The target is the Toprim domain of the recombination protein RecR from Pelodictyon phaeoclathratiforme. The site is a mostly helical surface with an adjoining loop, where leucines, isoleucines and prolines lie among charged side chains. The binder is an antibody Fv.

Target sequence: SVICVVESPVDMLAFEKTGHYKGLYHVLHGVISPLDGIGPDDIKVRELLLRFTMPQSPAVREVVLALNPTIEGETTALYLSKLLKPLGIHVTKIARGIP

Starting design: VH: QVQLVQSGAEVKKPGASVKVSCKAFGYTFTDVIIHWVRQAPGQGLEWVGWIWPRNGVTNYAQKFQGRVTMTRDTSISTAYMELSRLRSDDTAVYYCAREGEDLVKGLALVYWGQGTMVTVSS VL: DIQMTQSPSSVSASVGDRVTIACRASQSIIIPLNWYQQRPGKAPQLLIYAANKLYSGVPSRFSGSGSGTDFTLTINSLQPEDFATYYCQQGFSLSPTFGGGTKLEIK

The predicted pose of the binder on its target:
């Protein structure tokens, strides 16, 4: 019932190694970067949203944003919060590197 | 209560630049994204860009890339939009607008400034 | 960018009428779709967010519906103060875009 969102597979493995999380993951395969011209259509944002809006999806009502503490990670977290909260999804943000 | 107060009307020649200010009141300026939206006379709304005052990250509509610069001064809770190489079709009312505080409203623009008329004429 | 097409561009109606305004996105948007009212000479005001949620203080005669690419704003029992221009706005992409507007005129 909880999905942990990470930027890359490497970040997923690092988060898994903490041993404190047993839920599902979603890997964005990138970050939003307006300077570099990278928007939500260039990473797996649409796929994330479909996990909450398709009838056959698990009853997921919480998302943990485990993005890196960079400008791009913060921008991505803000954007995802804007998209998920209107769906009634509880969003928690965690700075990477400080569990 | 939240309020956005914009600088006064400007008249410019083609090729010049204009810098419009938007002073924020009633909330923590760095917590919420400020958008800029323009409206040419008799026309619809056109999104120009946004700035996140906390860190200065910006995003501009493709049409304005290279001509618009959005900045802020957190010490006086003020956002700025500068548009360069002005053309007559840049004549418009320029609004600053702020998102709702609780993000539940997504990218909904809840609070708007009064607008700044920028006229570009030869 | 996601293009938003509004129709009709204008509509004339009488007090008490039911008015429906359409907004179509060039690609599916899941959320958010917002609606604004703009009275002449004034800044826009938020009416509907997340496609169908009324903003605080907005009369219940306003409602929003739709999903995917097709969205509507409905005004039940039109009042004189509803004479204004209405805009839809998508917030799914990083670069929000507005529909072209629908001007509502009283007969």

All structures and outcomes here are predictions from a structural model, and none has been checked by experiment. Residues are numbered sequentially along each chain, not by an antibody scheme.

At the start, the heavy chain covers target P34, E74, L78 and K82, with a salt bridge from heavy-chain E99 to that lysine. The light chain meets target I32, G39 and P40 in the loop, along with helical residues including R46, L49, Y79, L83 and L87.

## Trial 1

Light-chain P32→F/F92→Y is predicted to improve binding greatly over the start, and becomes the current lead. In CDR-L1, the proline only grazes target L83, whereas the phenylalanine lies against L83, P86 and L87. In CDR-L3, the tyrosine keeps the backbone hydrogen bond to target Y79, trades L49 for P40 and adds a hydrogen bond to D41. Light-chain I30 loses target L50. Better hydrophobic coverage, release of the proline's backbone constraint and the new hydroxyl could each contribute.

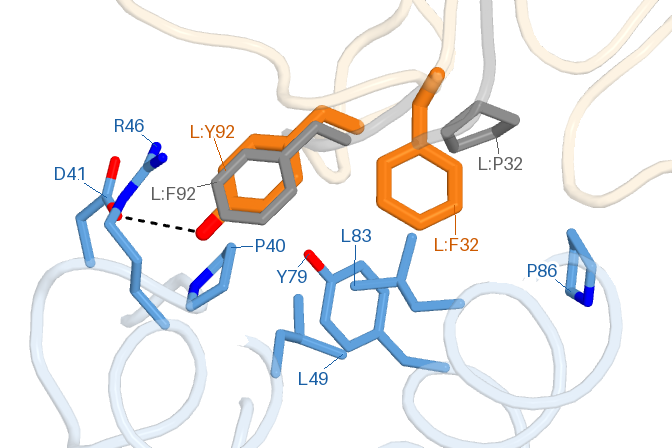
Light-chain P32→F/F92→Y, with old side chains in gray, new ones in orange, and target residues including D41, Y79, L83 and P86 in blue. Each close-up shows one of several predicted models, with close polar atoms joined by dashes; the text counts only contacts that most of the models share.

## Trial 2

Heavy-chain D102→Y/light-chain G91→V is strongly disfavored by the calculation, so the current lead stands. The original residues, in CDR-H3 and CDR-L3, only brush target K85 and L83 respectively. The variant cannot be placed reliably, leaving no contacts to interpret. Both replacements are bulkier, so crowding is one possibility.

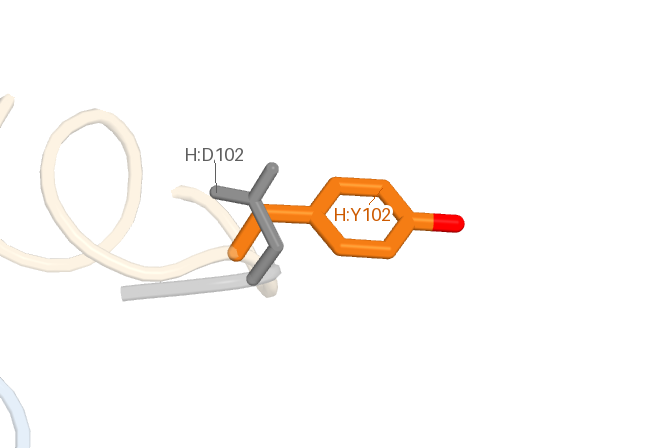
Heavy-chain D102→Y, with no target residue near enough to be drawn.

## Trial 3

With heavy-chain W52→T/L103→F, predicted affinity decreases sharply, and neither change is kept. In the current lead, the CDR-H2 tryptophan rests on target E74 and L78, and the CDR-H3 leucine on L78 and K82. The model finds no dependable arrangement for the variant. Threonine probably cannot replace the broad indole surface, and phenylalanine may fit poorly against the helix, but their effects are not separated.

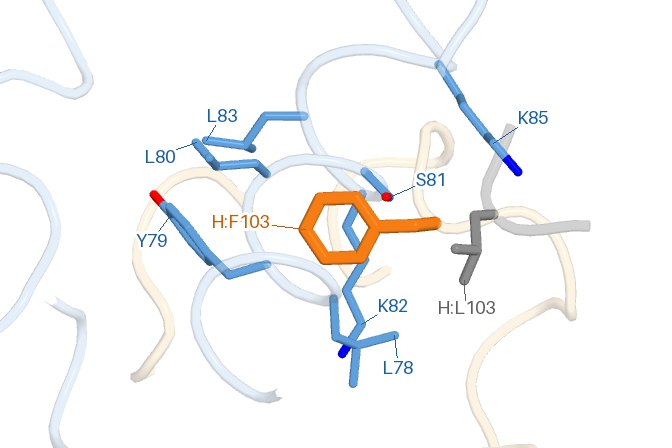
Heavy-chain L103→F laid onto the earlier design's pose, near target L78, S81, K82 and K85.

## Trial 4

The predicted effect of heavy-chain V104→S/light-chain Y92→F is neutral, and the current lead is retained. Valine and serine in CDR-H3 both sit at the fringe of target K85 and P86. The phenylalanine loses the hydrogen bond to target D41 but preserves the packing and the backbone bond to Y79. This suggests that the tyrosine's hydroxyl is dispensable.

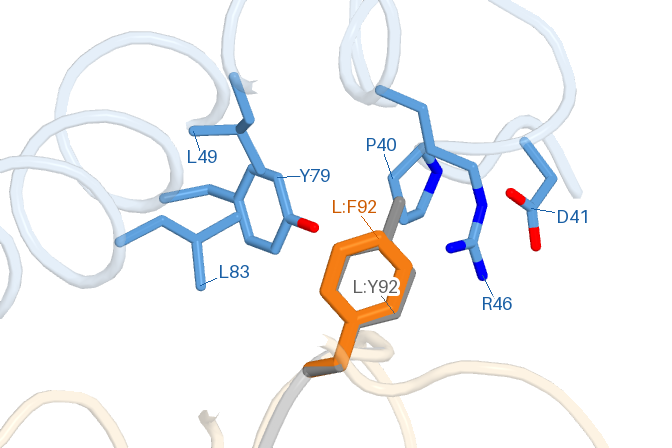
Light-chain Y92→F among target P40, D41, R46, Y79 and L83.

## Trial 5

Heavy-chain N55→Y/V104→S is favored by the calculation, and both changes enter the current lead. In CDR-H2, the asparagine hardly reaches target I71 and E74, while the tyrosine packs against both. Its ring is well suited to covering an isoleucine and the aliphatic part of a glutamate. The serine remains peripheral and was part of a neutral pair in trial 4, so the tyrosine is the likelier contributor, though it is not tested alone.

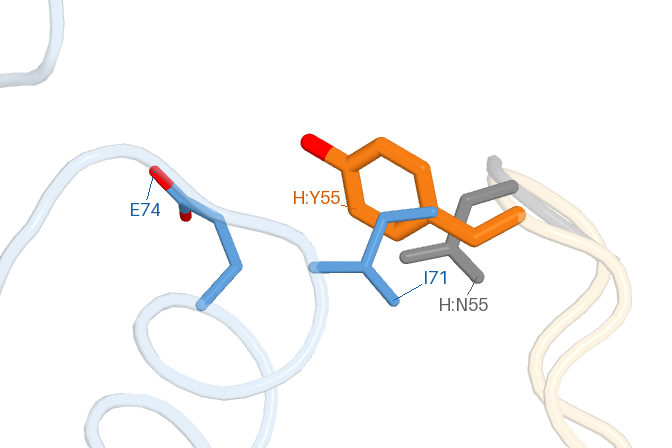
Heavy-chain N55→Y beside target I71 and E74.

## Trial 6

For heavy-chain S104→D/light-chain Y92→T, the predicted effect is strongly negative, and the pair is dropped. The aspartate stays marginal to target K85 and P86. The threonine keeps the backbone bond to target Y79 but gives up the ring's packing on R46 and L83, and light-chain S28 loses its backbone bond to that arginine.

Heavy-chain G100 and G106 gain backbone bonds to target K82, while heavy-chain L103 shifts from target L78 to K85. The missing ring is a plausible cause of the decline, although the altered CDR-H3 may share in it.

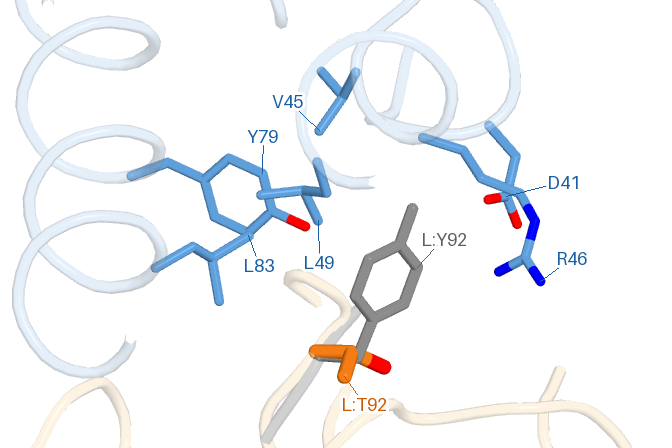
Light-chain Y92→T with target D41, R46, L49, Y79 and L83.

## Trial 7

Predicted affinity increases with heavy-chain R54→K/L107→S, which becomes the current lead. Neither arginine nor lysine at the CDR-H2 position makes a lasting contact with the target. In CDR-H3, the leucine leans on target K82, and the smaller serine scarcely meets it. The contacts do not explain the gain.

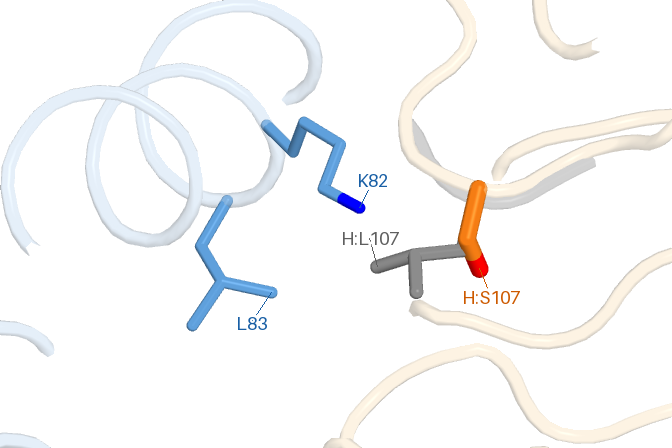
Heavy-chain L107→S next to target K82 and L83.

## Trial 8

Heavy-chain G106→A/S107→R is predicted to impair binding severely and is not carried forward. Both CDR-H3 positions gain packing, the alanine on target P86 and the arginine on Y79 and K82. Light-chain Y92 regains a hydrogen bond to target D41, which comes and goes between models, and heavy-chain L103 again moves from target L78 to K85. A positive charge beside the target lysine, or the loss of glycine's flexibility, may cost more than the added contacts return.

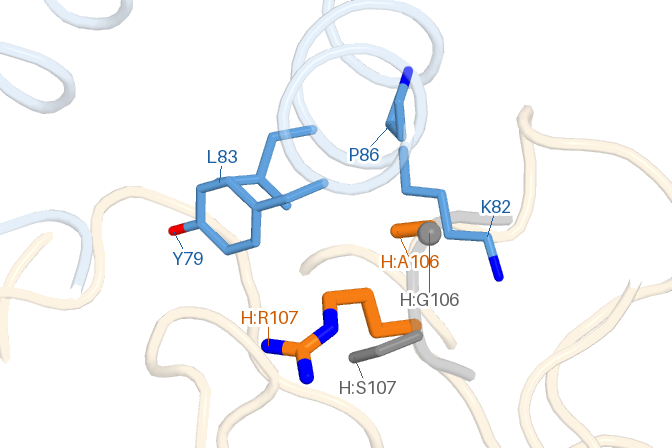
Heavy-chain G106→A/S107→R with target Y79, K82, L83 and P86.

## Trial 9

Heavy-chain L103→D/light-chain K53→R leaves predicted affinity about the same, so the current lead stays. The aspartate gives up the leucine's contact with target L78, but forms a hydrogen bond to S81 and salt bridges to K82 and K85. In CDR-L2, the arginine bonds to the backbone of target P86, which the lysine only skims. These polar gains may be offset by lost hydrophobic packing and the cost of stripping water from charged groups.

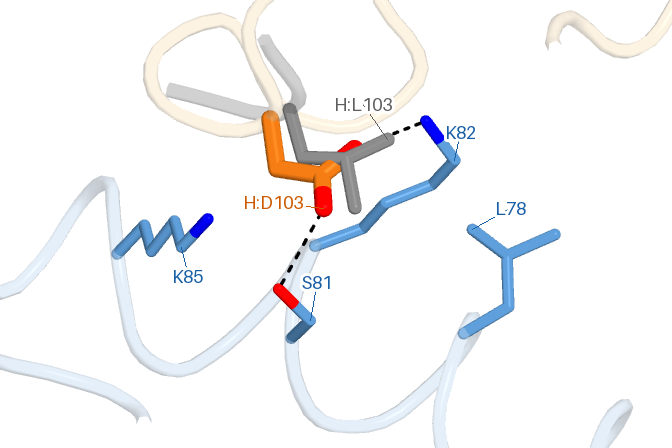
Heavy-chain L103→D facing target L78, S81, K82 and K85.

## Trial 10

Light-chain F32→L/Y92→F is neither favored nor disfavored, and is not adopted. The leucine still covers target L83 and P86, while light-chain I30 picks up target L87. The CDR-L3 phenylalanine holds target L83 and the backbone bond to Y79, exchanging R46 for L49. Light-chain S28 loses its bond to target R46, and heavy-chain W52 loses target T75. The hydrophobic patch appears to accept more than one packing arrangement.

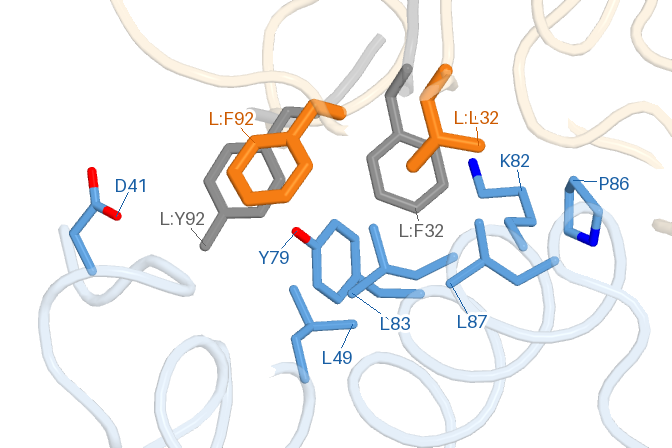
Light-chain F32→L/Y92→F with target L49, Y79, L83, P86 and L87.

## Trial 11

With heavy-chain Y55→F/light-chain F32→N, predicted binding is essentially unchanged, as is the current lead. The CDR-H2 phenylalanine meets target I71 and E74 just as tyrosine does, suggesting that the ring suffices. The asparagine gives up packing on target L83, P86 and L87, although light-chain I31 now reaches target P86. This tolerance hints that the gain in trial 1 owes more to removing proline than to adding a ring.

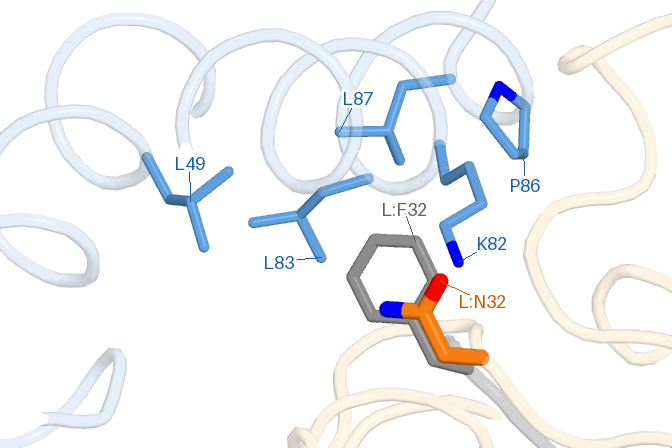
Light-chain F32→N near target K82, L83, P86 and L87.

## Trial 12

Light-chain I30→N/I31→P has no appreciable predicted effect and is set aside. In CDR-L1, the asparagine loses the isoleucine's contact with target L49, while the proline maintains the one with L87. Light-chain F32 shifts from target P86 to L49, heavy-chain L103 adds target S81, and light-chain Y92 bonds to target D41. Neighbors in CDR-L1 seem able to cover for one another.

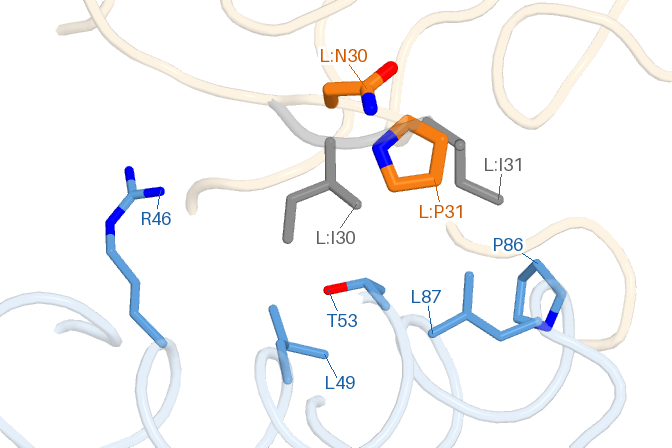
Light-chain I30→N/I31→P with target R46, L49, T53, P86 and L87.

## Trial 13

Heavy-chain G106→S/light-chain L94→R brings a large decrease in predicted affinity, and the current lead holds. The CDR-H3 glycine lies at the edge of target K82 and P86, and the CDR-L3 leucine nestles among target I32, P40 and Y79. The variant has no trustworthy pose. Arginine would plausibly suit that nonpolar cluster badly, but the glycine is also replaced in trial 8, so either change could be responsible.

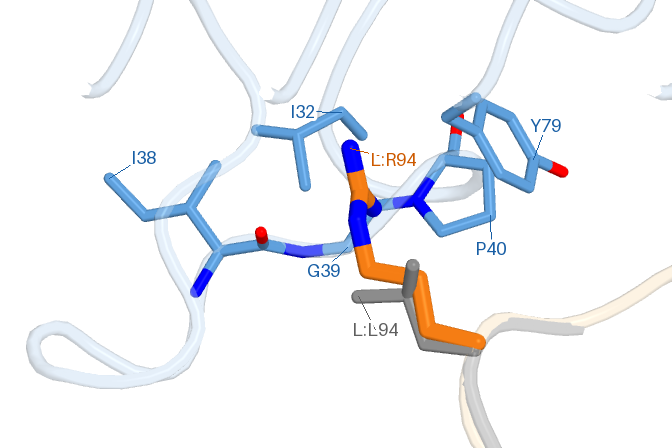
Light-chain L94→R laid onto the earlier design's pose, among target I32, I38, G39, P40 and Y79.

## Trial 14

The predicted effect of heavy-chain W50→Y/V57→W is negative, and neither change is retained. Both original CDR-H2 residues press on target P34. The tyrosine makes no stable contact, and the new tryptophan lies on target I71 and E74 instead. Heavy-chain W52 loses target E74 and T75, and heavy-chain Y55 loses target I71, as though the added bulk displaces them. Gains from heavy-chain L103 to target S81 and light-chain Y92 to target D41 apparently do not compensate.

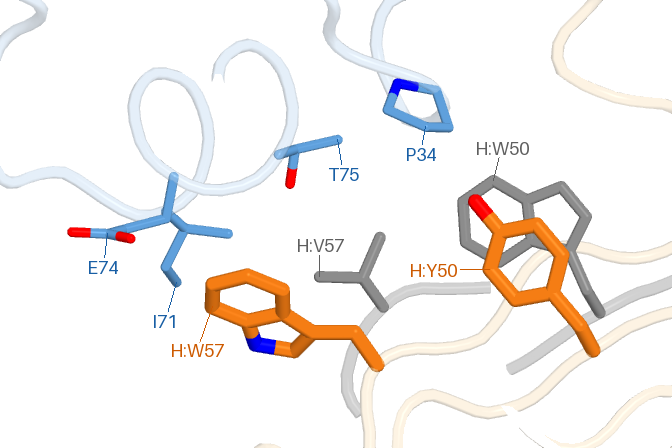
Heavy-chain W50→Y/V57→W with target P34, I71, E74 and T75.

## Trial 15

Heavy-chain W50→Y/E99→R is heavily disfavored by the calculation and does not replace the current lead. It removes both the tryptophan on target P34 and the CDR-H3 glutamate paired with target K82. Placement of the variant is too uncertain to read contacts. Reversing the charge likely turns attraction into repulsion, though the tyrosine, shared with trial 14, may also contribute.

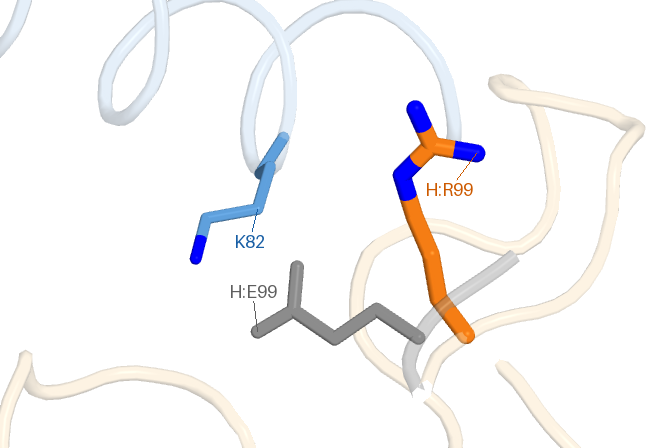
Heavy-chain E99→R laid onto the earlier design's pose, beside target K82.

## The resulting design and the target's preferences

The best design is that of trial 7, predicted to bind far better than the start and modelled with a confident interface. It carries heavy-chain R54→K/N55→Y/V104→S/L107→S and light-chain P32→F/F92→Y.

Final design: VH: QVQLVQSGAEVKKPGASVKVSCKAFGYTFTDVIIHWVRQAPGQGLEWVGWIWPKYGVTNYAQKFQGRVTMTRDTSISTAYMELSRLRSDDTAVYYCAREGEDLSKGSALVYWGQGTMVTVSS VL: DIQMTQSPSSVSASVGDRVTIACRASQSIIIFLNWYQQRPGKAPQLLIYAANKLYSGVPSRFSGSGSGTDFTLTINSLQPEDFATYYCQQGYSLSPTFGGGTKLEIK

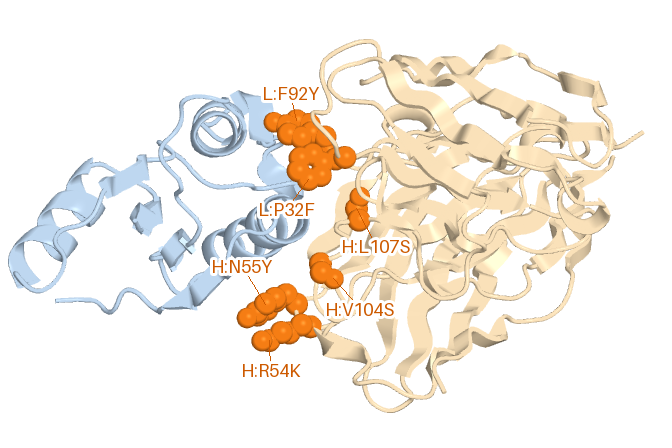
The whole final complex, with the target in pale blue, the binder in pale orange, and side chains that differ from the start as orange spheres.

Because every trial pairs changes, preferences at single positions are inferences. On the heavy chain, the predictions favor W52 against target E74, T75 and L78, supported by heavy-chain I33, and a tyrosine or phenylalanine at position 55 over target I71 and E74. Heavy-chain W50, V57 and N59 surround target P34, and heavy-chain E99 supplies a negative charge for target K82. Heavy-chain position 103 accepts either leucine for packing or aspartate for salt bridges.

On the light chain, they favor an aromatic ring at position 92 against target L83, and leucine at position 94 among target I32, P40 and Y79. CDR-L1 is more permissive, with phenylalanine, leucine and asparagine all serving in place of the starting proline at light-chain position 32.

The calculations disfavor variants that shrink heavy-chain W50, heavy-chain W52 or light-chain Y92, or that put arginine beside target K82 or in place of light-chain L94. They also disfavor those that enlarge heavy-chain V57, D102, L103 or G106, or light-chain G91. Overall, they favor aromatic and aliphatic cover of the target's nonpolar patches, an acidic partner for target K82, and small residues at heavy-chain positions 106 and 107.